Biochemist: Which surface of the target does the binder cover? The target is a bacterial 1-(5-phosphoribosyl)-5-((5-phosphoribosylamino)methylideneamino)imidazole-4-carboxamide isomerase, and the binder is a nanobody.

Target: MQIQEIPIQQVLLIRQQVMWPDKDLDFVKVPGDEEAIHLGLIDGGQLKSVISLFQENQSMQFRKFATLESEQGKGYGTSLLKHVFEQCSQPDIQLIWCHARVLKAKFYEKFGMKKVGEAFLKNGIEYVKMEKSRS

Starting nanobody: DVQLVESGGGLVQPGGSLRLSCAASGDSFTFNLMGWYRQAPGKQRELVATILINGISGYADSVKGRFTISRDNAKNTVYLQMNSLRPEDTAVYYCNAVRFLPTGRYDEYWGQGTLVTVSS

Backbone model:
Amino acid sequence: MQIQEIPIQQVLLIRQQVMWPDKDLDFVKVPGDEEAIHLGLIDGGQLKSVISLFQENQSMQFRKFATLESEQGKGYGTSLLKHVFEQCSQPDIQLIWCHARVLKAKFYEKFGMKKVGEAFLKNGIEYVKMEKSRS
Amino acid sequence: DVQLVESGGGLVQPGGSLRLSCAASGDSFTFNLMGWYRQAPGKQRELVATILINGISGYADSVKGRFTISRDNAKNTVYLQMNSLRPEDTAVYYCNAVRFLPTGRYDEYWGQGTLVTVSS
């Protein structure tokens, strides 16, 4: 297993395959993709899971965390997210956060993240901000 | 020491078809990712289609359903079948390839481009 920086077109492809298989690659772009750090987990020469990191000052947001559907349940997502938290232990990062689906919040709590503020609706789905501070 | 060479461009009427090819030379490895970009005069370069080594592929909205990307890993070659061509498909089409490095970085390679003109 190897975690590696990947080009934007690879992350777009995995986002599309996992999250919106009926949509084109333009649909799965997010603002700031060109400045983001995109990581992929590679096993057996194949890309298995992706995540995108958006740094603003000493804050790191992760978005679009996705594992190939055929490869889910094999620990790839957990391994990739663990790597992200290990990298964010460096002194220049004070906060890591995401907007998580409420139904997935317990997964992120296993990494030491906590809910912050009220849940909110986006397109009929409940989300909550989740954070982990360096302290 | 890696060169990507595009071919198959030209002049075609609206509704016509073309097949682009891009062959890699200079190295004996297989690329993790290959793809096609295009740039029309006065516009920014845009991703058209991309394909992983295992054949998983994706397309820009403007070409989905009309263009098909494929690759031959043994020949280090990527293809773009372009059907139902429109004047707005007129652009220089660039081949792109990515090789993952053991260091956790990647190398990216670009071809010189091939001109596609869709006009009566």

Structural biologist: It covers the target's N-terminal strand, the helix from Q9 to Q17 and the loop around D24, with CDR3 along the strand and CDR2 over the helix. Numbering is sequential along each chain, with no antibody scheme. All structures and binding effects here are computed, not measured. Each mutant is compared with the parent sequence, the best design up to that point.

Biochemist: Does G104→D in the binder's CDR3 damage the interface?

Structural biologist: Yes, predicted binding suffers badly. G104 makes a backbone hydrogen bond with the backbone of target E5, and the mutant cannot be placed reliably. Aspartate may restrict the loop's shape, or be repelled by E5.

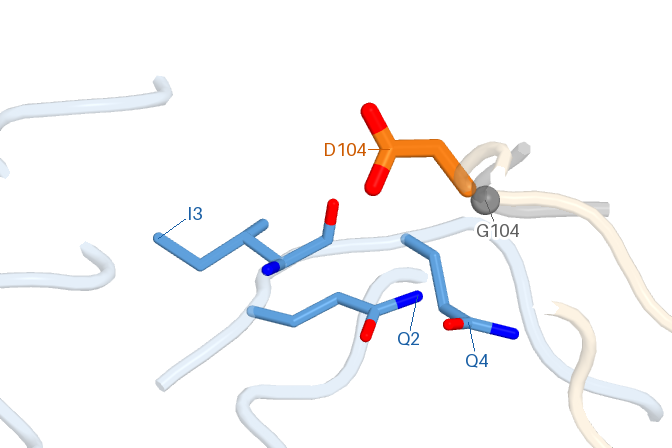
G104→D near target Q2, I3 and Q4, with the old side chain gray, the new one orange and target residues blue. The close-ups each come from a single predicted structure, whose polar contacts are dashed; the description keeps to bonds found in a majority of the models.

Biochemist: Is F100→S, also in CDR3, predicted to bind more weakly or more strongly?

Structural biologist: Probably neither, so the parent sequence stays. F100 rests against target Q4, I6, Q10 and I42, whereas serine hydrogen-bonds to Q4. Binder I56 gains target L68, while binder N96 loses its bond to target Q9. The ring appears dispensable, perhaps because a polar contact compensates.

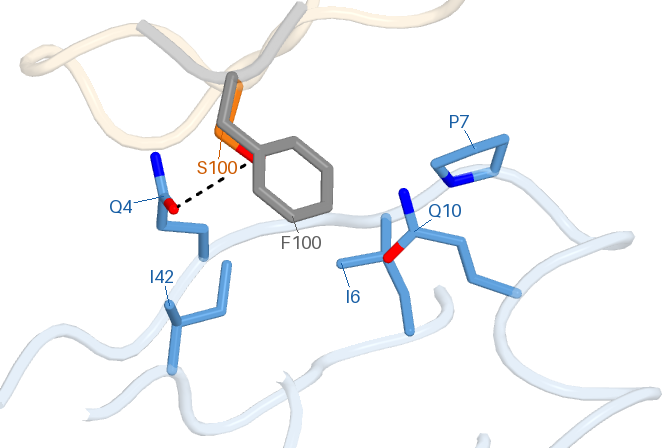
F100→S with target Q4, I6, Q10 and I42.

Biochemist: Is R105→E in the same loop expected to be a tighter or a looser binder?

Structural biologist: Looser in the prediction, with no dependable pose. R105 bonds to target Q4 through its backbone, which glutamate could also do, so that contact doesn't explain the loss. Negative charge near target E5 might.

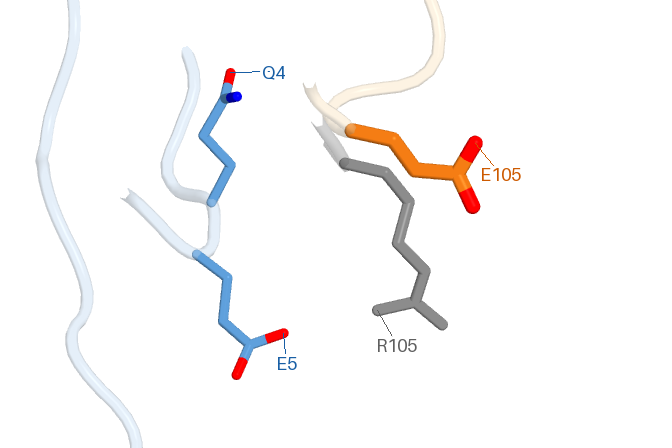
R105→E beside target Q4 and E5.

Biochemist: Would you expect F100→V to destabilise the complex?

Structural biologist: Yes, it is predicted to be much less stable, and its placement is uncertain. Since serine is tolerated, smaller size alone cannot be the cause. Valine may offer neither the ring's reach toward target I6 and I42 nor a side-chain hydrogen bond.

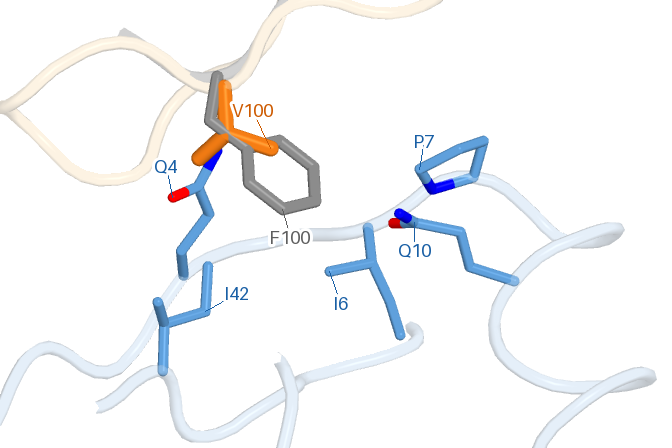
F100→V laid onto the earlier pose, with target Q4, I6, Q10 and I42.

Biochemist: Does computed binding go down after Y106→K in CDR3?

Structural biologist: Yes, predicted binding falls steeply. The tyrosine lies against target E5, I6 and P7, and the lysine mutant finds no convincing pose. Aromatic rings sit well against proline, and a flexible, charged chain is probably a poor substitute.

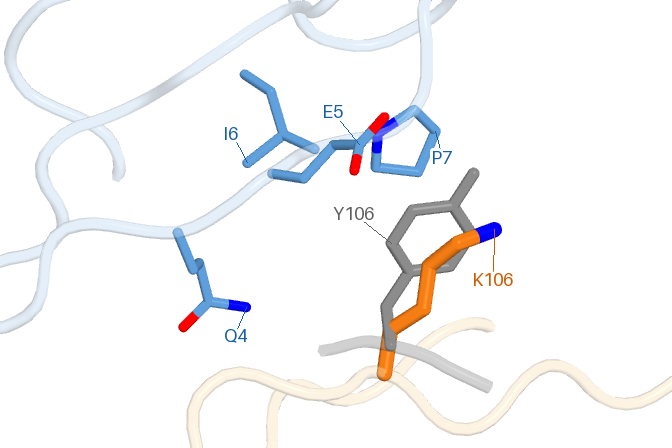
Y106→K with target E5, I6 and P7.

Biochemist: Do L52→F in CDR2 and Y106→L together harm the interface?

Structural biologist: Yes, modelled binding suffers greatly, and no reliable arrangement emerges. L52 normally sits against target Q10 and L13. Phenylalanine could crowd that helix, while leucine at 106 removes the ring beside target P7. Either could be responsible.

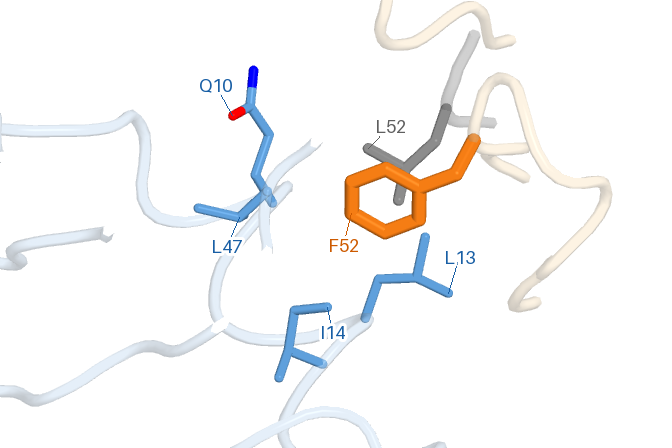
L52→F with target Q10, L13, I14 and L47.

Biochemist: And L52→F with G58→I, both in CDR2: is predicted binding weaker or stronger?

Structural biologist: Weaker, most likely, again without a trustworthy pose. G58 only grazes target L13 and L25, and there may be little room for isoleucine. Both replacements add bulk near the helix, but their effects can't be separated.

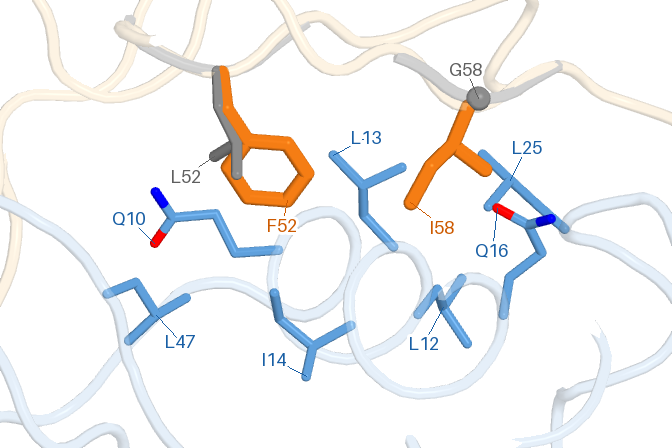
L52→F and G58→I laid onto the earlier pose, with target Q10, L13, Q16 and L25.

Biochemist: Is N32→D in CDR1, combined with F100→N, modelled as tighter or looser?

Structural biologist: Much tighter by prediction, and this becomes the parent sequence. N100 trades the ring's packing for a hydrogen bond to target Q10, an amide pairing with an amide. Position 32 only brushes target Q10 and G45, before and after.

Elsewhere, binder I56 reaches target L68, the backbone of S57 bonds to target Q16, and K64 meets target K23. Binder L33 and Y37 let go of target Q9, and D61 loses its bond to target D26. Neither replacement can take the credit alone.

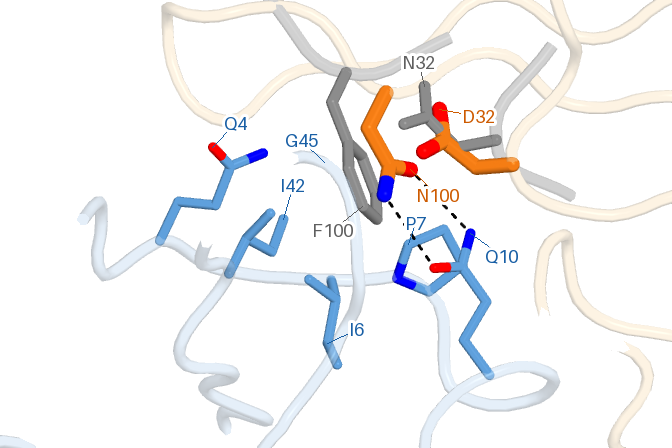
F100→N and N32→D with target Q4, Q10, I42 and G45.

Biochemist: Would Y59→L in CDR2 plus Y106→L destabilise that complex?

Structural biologist: Yes, severely in the prediction, leaving the pose unresolved. Y59 pairs with target L25 backbone to backbone, which leucine could in principle preserve. Y106, now touching only target P7, again loses its ring. That is a plausible cause, though not isolated.

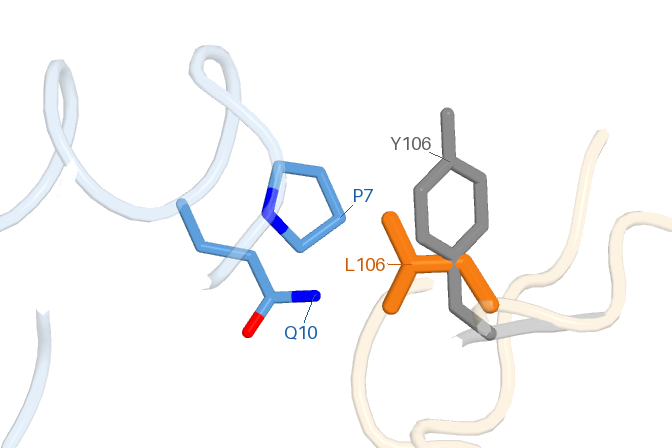
Y106→L laid onto the earlier pose, with target P7 and Q10.

Biochemist: Is binding expected to drop with L33→Y in CDR1?

Structural biologist: Yes, it is predicted to drop sharply. L33 touches target Q10, and tyrosine adds Q9. Binder Y37 also regains Q9, and T50 meets target L13. However, the binder loses the backbone bonds from S57 to target Q16 and L101 to target Q4, plus K64's contact with target K23. The larger ring may shift the binder toward Q9 at the expense of both flanks.

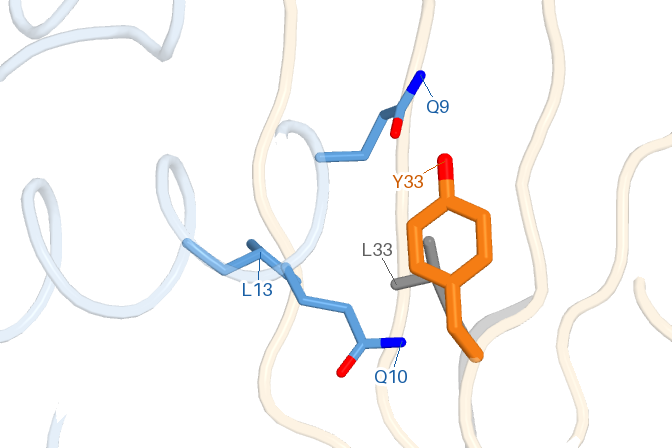
L33→Y with target Q9, Q10 and L13.

Biochemist: Does reverting D32→N, along with I53→L in CDR2, hurt the interface?

Structural biologist: Yes, binding is expected to suffer. Position 32 keeps its marginal contacts, while 53 loses its light touch on target Q46 and still skims G45. Binder K64 exchanges its contact with target K23 for a bond to the D22 backbone, and the bonds from S57 to target Q16 and Y59 to target L25 disappear. The small local changes don't explain those losses or single out D32.

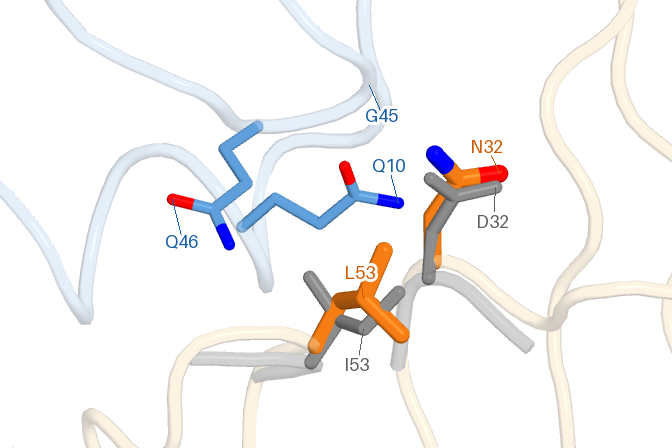
D32→N and I53→L with target Q10, G45 and Q46.

Biochemist: Would Y106→W be expected to bind more weakly or more strongly?

Structural biologist: More strongly, by prediction, and it is carried forward. Where tyrosine reaches only target P7 in the parent sequence, tryptophan covers E5, I6 and P7. A broad aromatic face seems to suit this stretch, consistent with the losses in the lysine and leucine mutants.

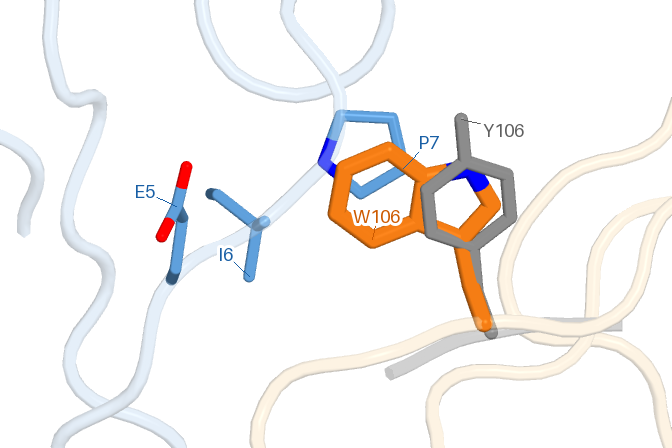
Y106→W with target E5, I6 and P7.

Biochemist: Is N54→Q in CDR2 predicted to be tighter or looser?

Structural biologist: Tighter, as modelled, making it the new parent sequence. N54 hardly reaches target Q46 and L68. Glutamine settles against Q46 and hydrogen-bonds to the backbone of target L47, although binder K64 loses contact with target D24. The extra methylene probably brings the amide within bonding range.

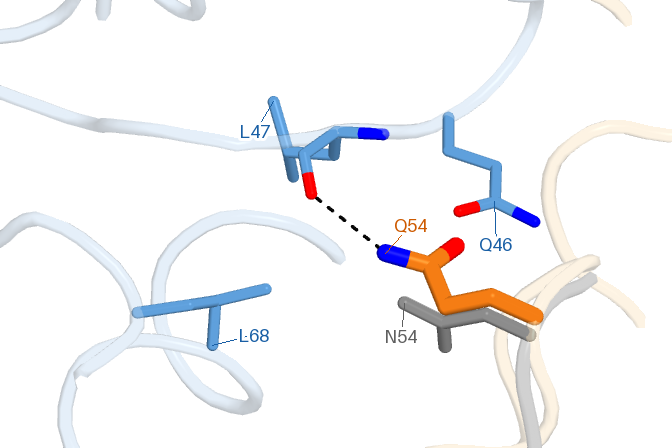
N54→Q with target Q46, L47 and L68.

Biochemist: Would you expect L52→P with Y59→G to destabilise the complex?

Structural biologist: Yes, it is computed to be far less stable, with no credible pose. Proline removes leucine's reach toward target Q10 and L13 and constrains the backbone. Glycine may loosen the segment that pairs with target L25. Either could disturb CDR2.

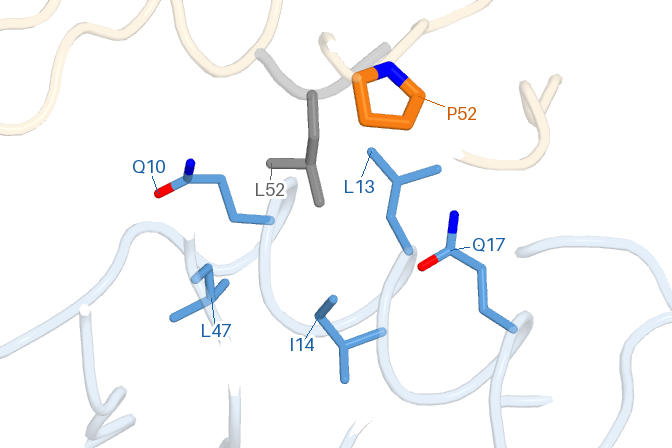
L52→P with target Q10, L13 and I14.

Biochemist: Does modelled binding go down with I53→N and G58→I?

Structural biologist: Yes, by a large predicted margin, and the binder sits differently. I53 lies against target Q46, whereas asparagine holds no steady contact. Position 58 goes from skimming target L13, Q16 and L25 to pressing against Q10, I14 and L47. Those contacts belong to the altered pose, so they don't show that isoleucine fits the original one.

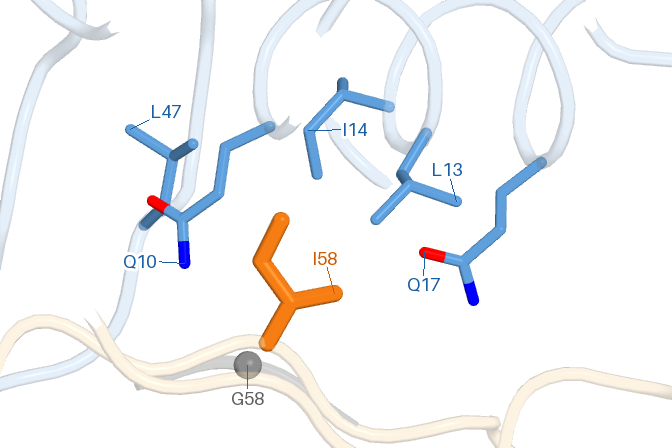
G58→I with the old binder laid onto the new pose, near target Q10, I14 and L47.

Biochemist: Does L101→F in CDR3 damage the interface?

Structural biologist: No, predicted binding holds, and the parent sequence is retained. Both residues bond to target Q4 through the backbone, so the side chain seems to matter little in this exchange.

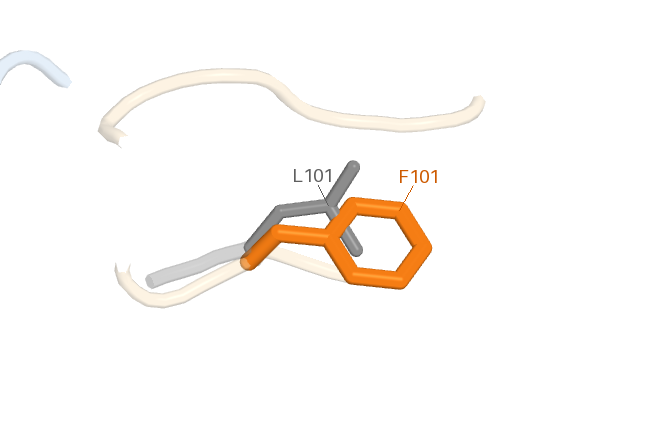
L101→F, with no target residue close enough to be drawn.

Biochemist: Which design is best overall?

Structural biologist: The one carrying N32→D, F100→N, Y106→W and N54→Q. It is predicted to bind far better than the start, with a confidently modelled interface.

Final nanobody: DVQLVESGGGLVQPGGSLRLSCAASGDSFTFDLMGWYRQAPGKQRELVATILIQGISGYADSVKGRFTISRDNAKNTVYLQMNSLRPEDTAVYYCNAVRNLPTGRWDEYWGQGTLVTVSS

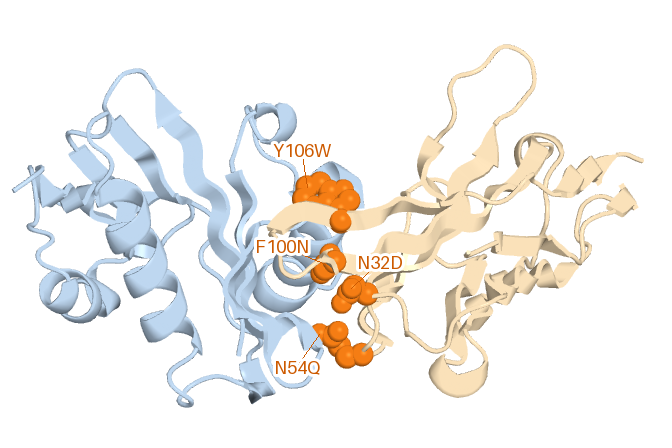
The final complex, with the target pale blue, the binder pale orange and side chains that differ from the start as orange spheres.

Biochemist: So what does this target want from a binder?

Structural biologist: In CDR3, the predictions favor a large aromatic at 106 over target E5, I6 and P7, and backbone bonds from binder L101 and P102 to target Q4 and Q2. They favor asparagine at 100, bonding to target Q10, though that gain appears only alongside binder D32.

Along the helix, they favor keeping aliphatic side chains: binder L33 against target Q9 and Q10, L52 against Q10 and L13, and I56 against L13 and Q17. At the edges, binder I53 and Q54 meet target Q46, with Q54 long enough to bond to the L47 backbone, while binder Y59 pairs with target L25.

They disfavor acidic replacements at binder 104 and 105, valine at 100, tyrosine at 33 and loss of the ring at 106. Changes at 52, 53, 58 and 59 also fare poorly, but appear only in paired replacements, so their individual costs remain uncertain.